# Interface requirements of a nanobody against an ACT domain-containing protein

The target was an ACT domain-containing protein from Thermoplasmata, possibly represented here by a single domain. Its site combined hydrophobic and charged side chains from helices, strands and loops. All structures and binding effects described below were predicted by computation, and none was measured.

Target sequence: MMLQPTCHLKEVAPQMNWGVVEIVPVDASMPGILASVSSIIAKAKISIRQAIVDDFRLSKEPRLFIVTEKPLPGSMISRIRQSKGVKAVISY

Starting nanobody sequence: QVQLQESGGGLVQPGGSLRLSCAASGSVSSNAIMGWYRQAPGKQREPVAISLSSDNTDYAEPVKGRFTISRDNAQNKVYLQMNSLKPEDTAVYYCWLYQFSQRRASWGQGTQVTVSS

A model of the two together, with the target as the first chain:
């Protein structure tokens, strides 16, 4: 499988009861995507444990990663996916 | 590619303490997740302690209050202080690192911890 790094995080997140979302922006240099996504999560009163933004100068497909204290509901994943500037959302 | 090397394992009596060390070689981001897994004979590998950052840590329930993870980002090391050890802590302990931007996990070769009288 060519998914070993991604598969490994899939193993860790459920064992620790984390939510992990990987957000693919339409344009990684566009500001405000992290703020929009974190607002959606905060309104549900779910704490963000870590947020990591790829350096778009070092990656051909930079991502935003958000680790939350617990898994995100499917309805919230849908709202994040509908956010302006979001091309795709991968949840674990 | 980051390579990880554990040290500090050994045989200890119940109630004793050990400190595991893990040295990372290569380029490690300060926002990498670092941590420890363990695998006892005949069991699945399970997480023990994870550091999302120096002050952002999480522990598996059986080790809460007894184990402390810490990291030295300047030397690219992560540590596991194990106190009040019990026979059920007997396992091979693996250092582990995940880098989000590279989507790459790295594992050490493991160090044996045996808690027995």
């Amino acid at each position: 499988m060519m998914l070993q790094p991604t598969c490994h995080l899939k193993e860790v997140a459920p064992q620790m009861n984390w939510g992990v979302v990987e957000i693919v922006p339409v344009d990684a240099s566009m500001p405000g995507i992290l703020a929009s996504v974190s607002s959606i999560i905060a309104k549900a009163k779910i704490s963000i444990r870590q947020a990591i933004v790829d350096d778009f100068r070092l990656s051909k497909e930079p991502r935003l990663f958000i680790v939350t204290e617990k898994p995100l509901p499917g309805s919230m994943i849908s709202r994040i996916r509908q956010s302006k500037g979001v091309k795709a959302v991968i949840s674990y | 590619q980051v390579q990880l090397q554990e040290s500090g394992g050994g045989l200890v009596q119940p109630g004793g303490s050990l400190r595991l060390s893990c040295a990372a070689s290569g380029s490690v981001s300060s926002n990498a997740i670092m941590g420890w897994y363990r695998q006892a004979p005949g069991k699945q590998r399970e997480p023990v302690a994870i550091s999302l950052s120096s002050d952002n840590t999480d522990y598996a329930e059986p080790v809460k209050g007894r184990f402390t993870i810490s990291r030295d980002n300047a030397q690219n090391k992560v540590y596991l202080q194990m106190n009040s050890l019990k026979p059920e802590d007997t396992a091979v302990y693996y250092c582990w690192l995940y880098q989000f931007s590279q989507r790459r996990a790295s594992w050490g070769q493991g160090t044996q911890v045996t808690v027995s009288s």

In the starting model, the nanobody's framework lay against target helix residues V12, Q15 and M16. Its second binding loop (CDR2) met target W18 and R49, while its third (CDR3) reached target L9 and the strand residues E22, I52, F65 and V67. Each mutant was made from, and compared with, the current lead, meaning the best design up to that point.

## The hydrophobic contacts of CDR3 and CDR2

F100L+R104P altered a phenylalanine that packed against target L9, I52, F65 and V67, and an arginine that grazed target P5. With these mutations, the nanobody was predicted to bind less strongly. No reliable pose emerged, so the cause was uncertain: leucine may have underfilled the hydrophobic patch, or proline may have distorted CDR3.

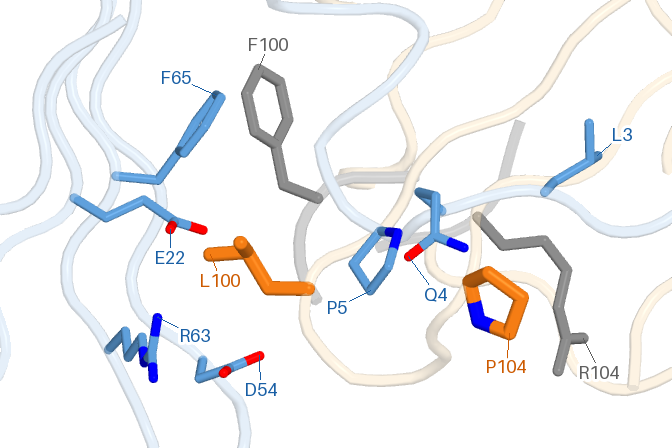
F100L+R104P is shown near target P5 and F65, with old side chains in gray, new ones in orange and target residues in blue. Only one of the repeated predictions is pictured each time, with dashes for its possible hydrogen bonds; the text goes by what most predictions agree on, which may be fewer bonds.

I50K+R104Y replaced an isoleucine resting on target M16 and W18, together with the arginine near target P5. It seemed from the model that this mutant bound less strongly than the current lead. Its placement was unresolved, but burying a charged lysine against nonpolar side chains would plausibly be costly.

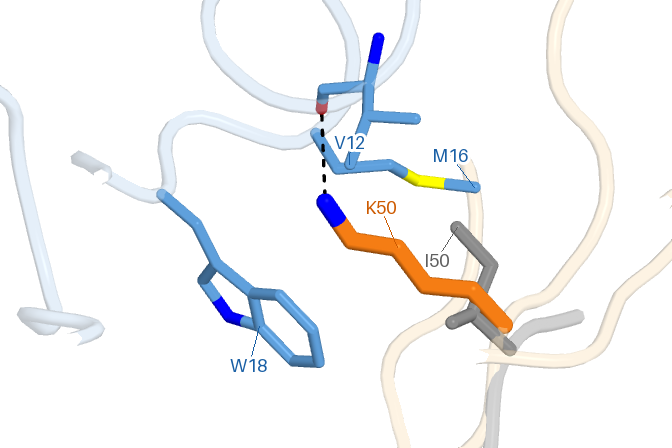
I50K is shown with target V12, M16 and W18.

## The surface around target W18 and R49

N31L+D58N changed an asparagine touching target I52 and an aspartate that packed against target M16, hydrogen-bonded to W18 and formed a salt bridge with R49. The mutant's predicted engagement with the target faded. No dependable structure was available to separate the effect of the lost charge from that of the new leucine.

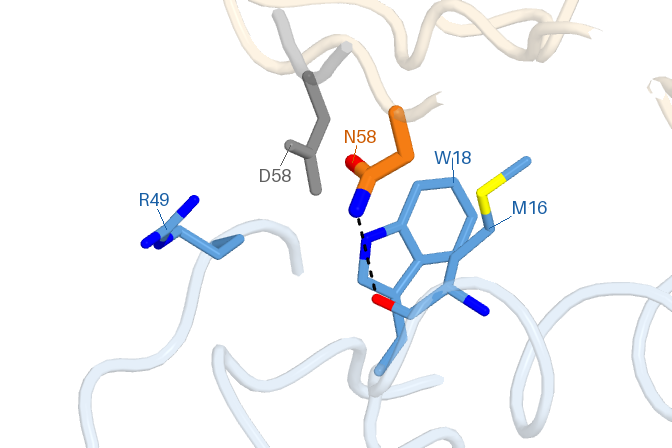
D58N is shown with target M16, W18 and R49.

M34W+D58S changed the same aspartate and a methionine with no steady target contact. So mutated, the nanobody was expected to bind about as strongly, and the current lead was kept. Binder W34 made no steady contact, and S58 only packed against target W18. The salt bridge therefore appeared dispensable here, perhaps offset by new packing such as that of binder I50 on target V12.

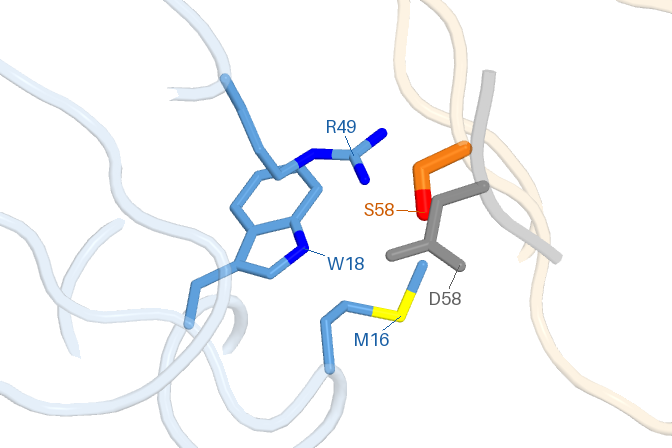
D58S is shown beside target M16, W18 and R49.

D58R+Y98N reversed that aspartate's charge and replaced a tyrosine lying against target L9. This mutant appeared in the prediction to bind less strongly than the current lead. It could not be placed with confidence, although repulsion from target R49 and lost hydrophobic cover over L9 were both reasonable explanations.

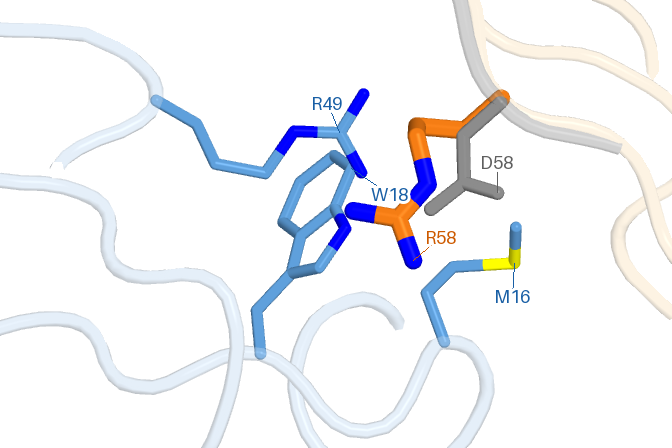
D58R is shown with target M16, W18 and R49, the mutant being laid onto the earlier design's pose.

S53P+T57P replaced a serine that brushed target Q50 and a threonine whose backbone hydrogen-bonded to target R49. Computed engagement remained roughly steady, and the prolines were not retained. Binder P53 packed against target Q50, while P57 lost contact and binder L52 lost its backbone hydrogen bond. New salt bridges, from binder D55 to target R49 and binder R103 to target D54, may have compensated.

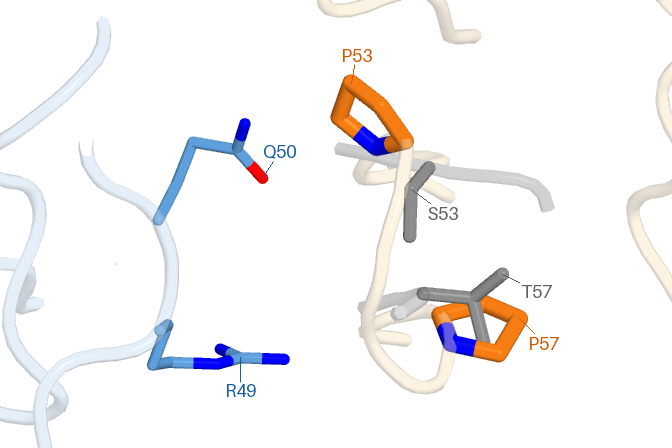
S53P+T57P is shown with target R49 and Q50.

## Packing against the helix and strands

I50W+Y98E altered the isoleucine on target M16 and W18 and the tyrosine on target L9. With this pair, the nanobody was predicted to bind less strongly. The model settled on no clear arrangement. Tryptophan may have been too bulky, or glutamate too polar for a leucine neighbour.

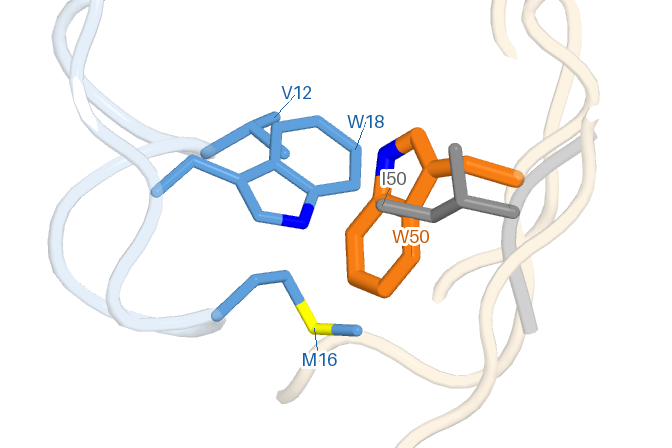
I50W is shown with target V12, M16 and W18.

L52P+F100L combined the earlier phenylalanine substitution with replacement of a leucine that packed on target W18 and R49 and hydrogen-bonded through its backbone to Q50. Modelled binding seemed weaker than that of the current lead, and the pose was uncertain. Both mutants carrying F100L had thus lost ground, although each also carried a proline that could have been responsible.

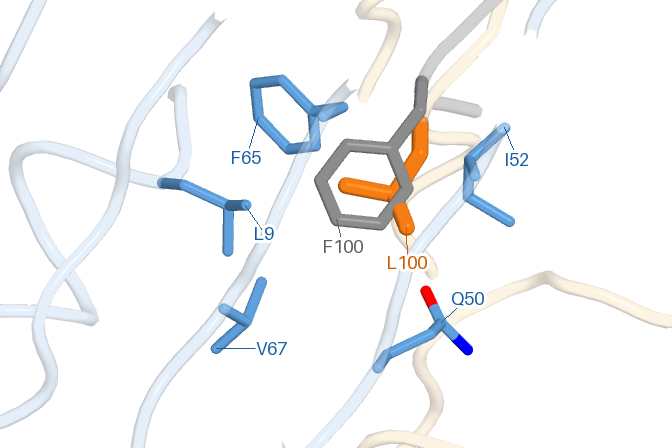
F100L is shown among target L9, I52, F65 and V67.

## CDR3 and its neighbours

S101N+R104S changed two peripheral residues, which lightly touched target D54 and P5, respectively. Predicted engagement intensified, and this mutant became the current lead. Binder N101 still only grazed target D54, and S104 made no steady contact, but binder R103 gained a backbone hydrogen bond to target H8. The benefit may therefore have come from how the loop settled.

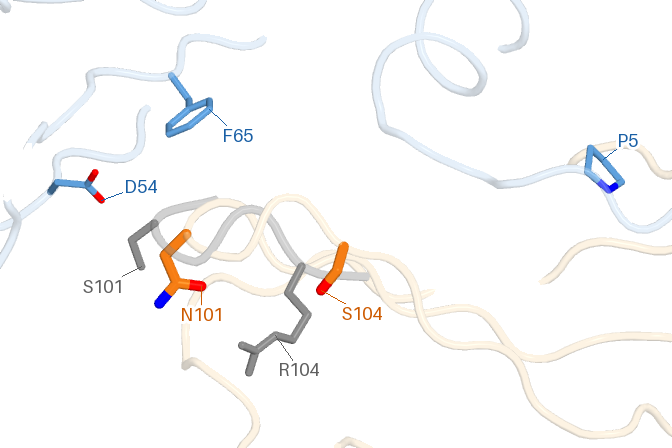
S101N+R104S is shown with target P5, D54 and F65.

Y98L+Q102T replaced the tyrosine, now lying against target H8 and L9, and a glutamine without steady contact. With these mutations added, the nanobody was predicted to bind far more strongly, and both were carried forward. Binder L98 packed on target L9 and V12, while T102 remained out of contact. The pose shifted: binder R103 formed a backbone-to-backbone hydrogen bond with target L9 and binder I33 reached target W18, although framework contacts with target Q15 were lost. The smaller, still hydrophobic leucine probably let CDR3 seat more closely, but it was never tested alone.

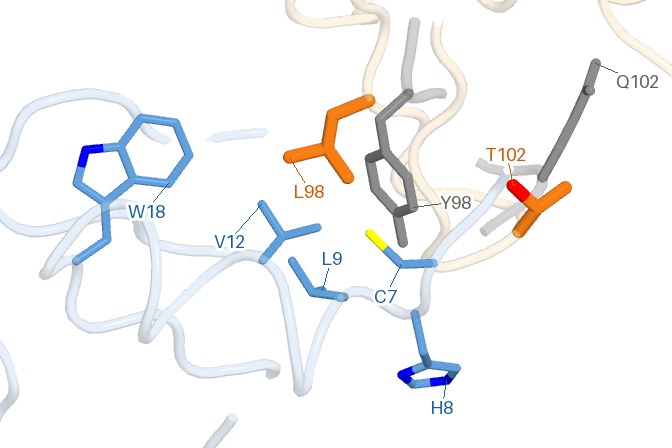
Y98L+Q102T is shown with target H8, L9 and V12.

S53L+F100V changed the serine bordering target Q50 and the phenylalanine spanning target L9, I52, F65 and V67. It seemed from the calculation that this mutant bound far less strongly than the current lead. Binder L53 hardly touched target Q50, and V100 kept the strand contacts but no longer reached target L9. Valine may have been too short to bridge strands and helix, though binder L52 also lost its hydrogen bond to target Q50.

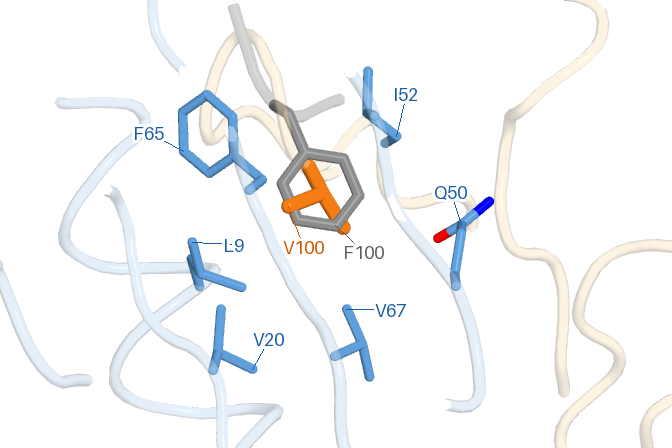
F100V is shown among target L9, I52, F65 and V67.

R103T+A105I altered two residues whose backbones paired with those of target L9 and C7, respectively. The arginine also packed on target L9 and F65 and formed a salt bridge with E22, despite lying near R63. Predicted engagement faded sharply, and no trustworthy pose remained. Threonine could not have supplied that salt bridge, and two β-branched side chains may have disturbed the backbone pairing.

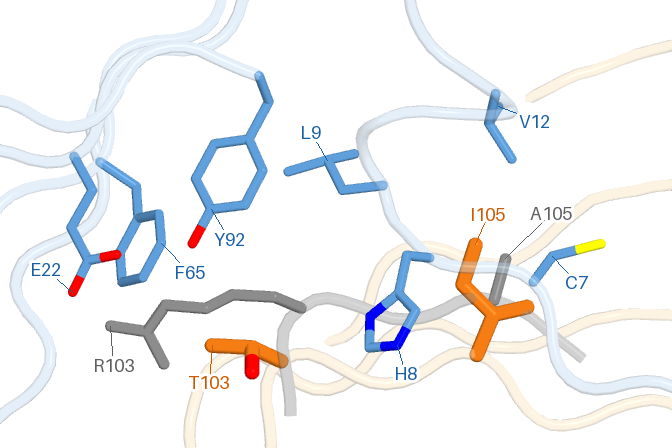
R103T+A105I is shown with target C7, L9, E22 and F65.

## The polar rim

N56D+N101K changed one asparagine that hydrogen-bonded to the backbone and side chain of target R49, and another that skimmed target D54. So mutated, the nanobody was expected to bind more strongly, and it became the current lead. Binder D56 formed a salt bridge with target R49, K101 made no steady contact, and binder Y37 regained its hydrogen bond to target Q15. A second carboxylate beside the arginine was the likeliest explanation, although a contribution from the lysine could not be excluded.

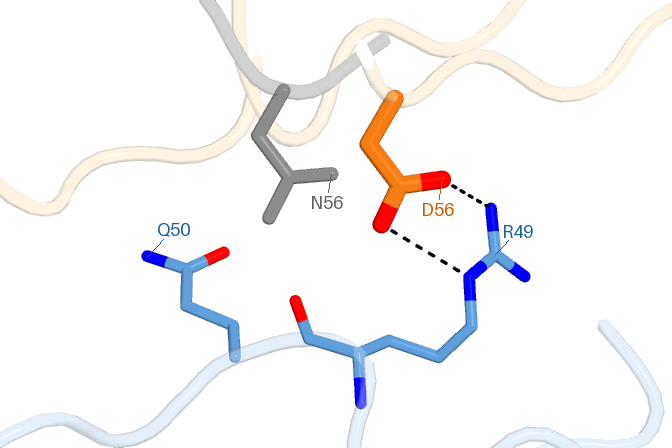
N56D is shown with target R49 and Q50.

## The patch around target L9

L98F+F100H replaced the leucine on target L9 and the phenylalanine linking that residue to target I52, F65 and V67. This mutant appeared in the model to bind far less strongly than the current lead. Its contacts could not be assigned reliably. A ring at position 98 may have crowded the loop, while the smaller, more polar histidine probably suited the patch poorly.

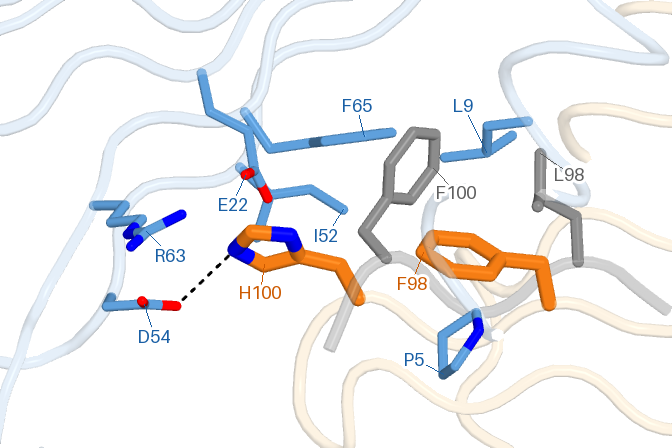
L98F+F100H is shown with target L9, I52 and F65.

N31S+L98F paired the same leucine substitution with shortening of an asparagine that packed on target I52 and made a backbone hydrogen bond to Q50. Computed engagement fell steeply. Binder S31 scarcely reached target I52, and although F98 still touched target L9, binder Y37 and W96 lost their packing on target M16. This was consistent with a bulky ring unsettling the helix contacts, but the serine could have shared the blame.

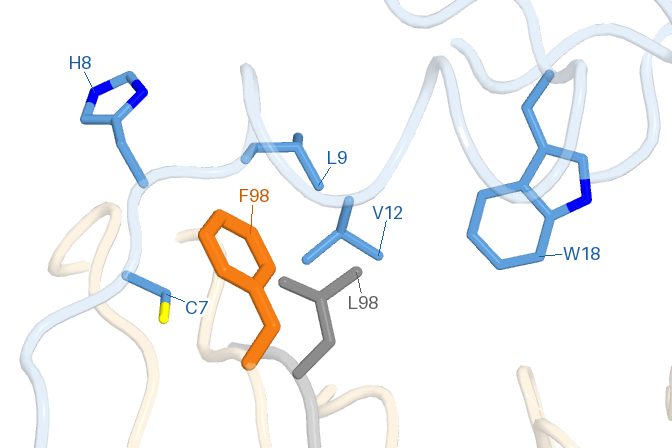
L98F is shown with target H8, L9, V12 and W18.

F100M+A105L changed the bridging phenylalanine and the alanine whose backbone paired with target C7. With these mutations, the nanobody was predicted to bind far less strongly. Binder M100 kept target L9 and F65 but lost I52 and V67, while binder L105 packed on target L3, P5 and H8. The pose shifted, and binder Y37 left target Q15. The new peripheral contacts apparently did not repay the loss of central packing.

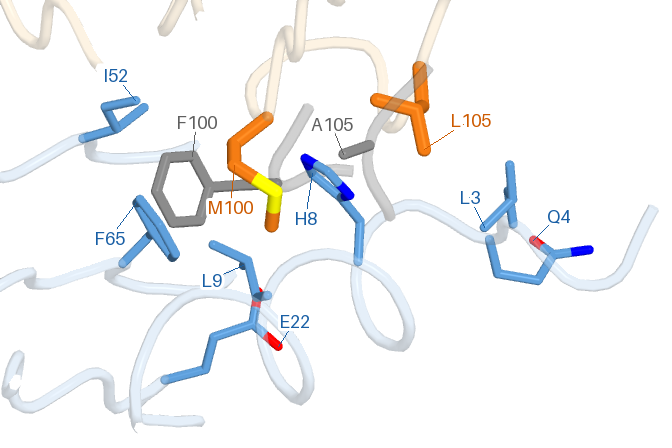
F100M+A105L is shown with target L3, H8, L9, I52 and F65.

## The interface as a whole

The best design carried N56D+Y98L+S101K+Q102T+R104S and was predicted to bind far more strongly than the starting nanobody, with a confidently modelled interface.

Final nanobody sequence: QVQLQESGGGLVQPGGSLRLSCAASGSVSSNAIMGWYRQAPGKQREPVAISLSSDDTDYAEPVKGRFTISRDNAQNKVYLQMNSLKPEDTAVYYCWLLQFKTRSASWGQGTQVTVSS

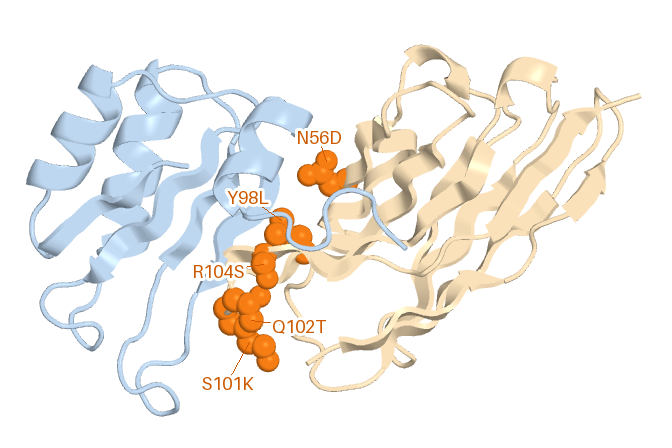
The final complex is shown with the target in pale blue, the nanobody in pale orange and the side chains that differ from the start as orange spheres.

The predictions favored a hydrophobic centre, with binder F100 spanning target L9, I52, F65 and V67, and a compact leucine at binder position 98. Beside these, they favored keeping binder R103 for its salt bridge to target E22, and a small A105, both pairing with the target backbone. In CDR2, they favored aliphatic I50 and L52 over target W18, and an acidic residue at position 56 facing target R49. Binder D58 shared that arginine but gave way to serine without evident cost in one mutant. Binder Y37 and W96 supplied aromatic cover for the helix, though neither was varied.

Because mutations came in pairs, individual assignments remained inferences. With that caution, the predictions argued against replacing F100, placing polar or aromatic residues at position 98, introducing charge or bulk at position 50, and enlarging position 105.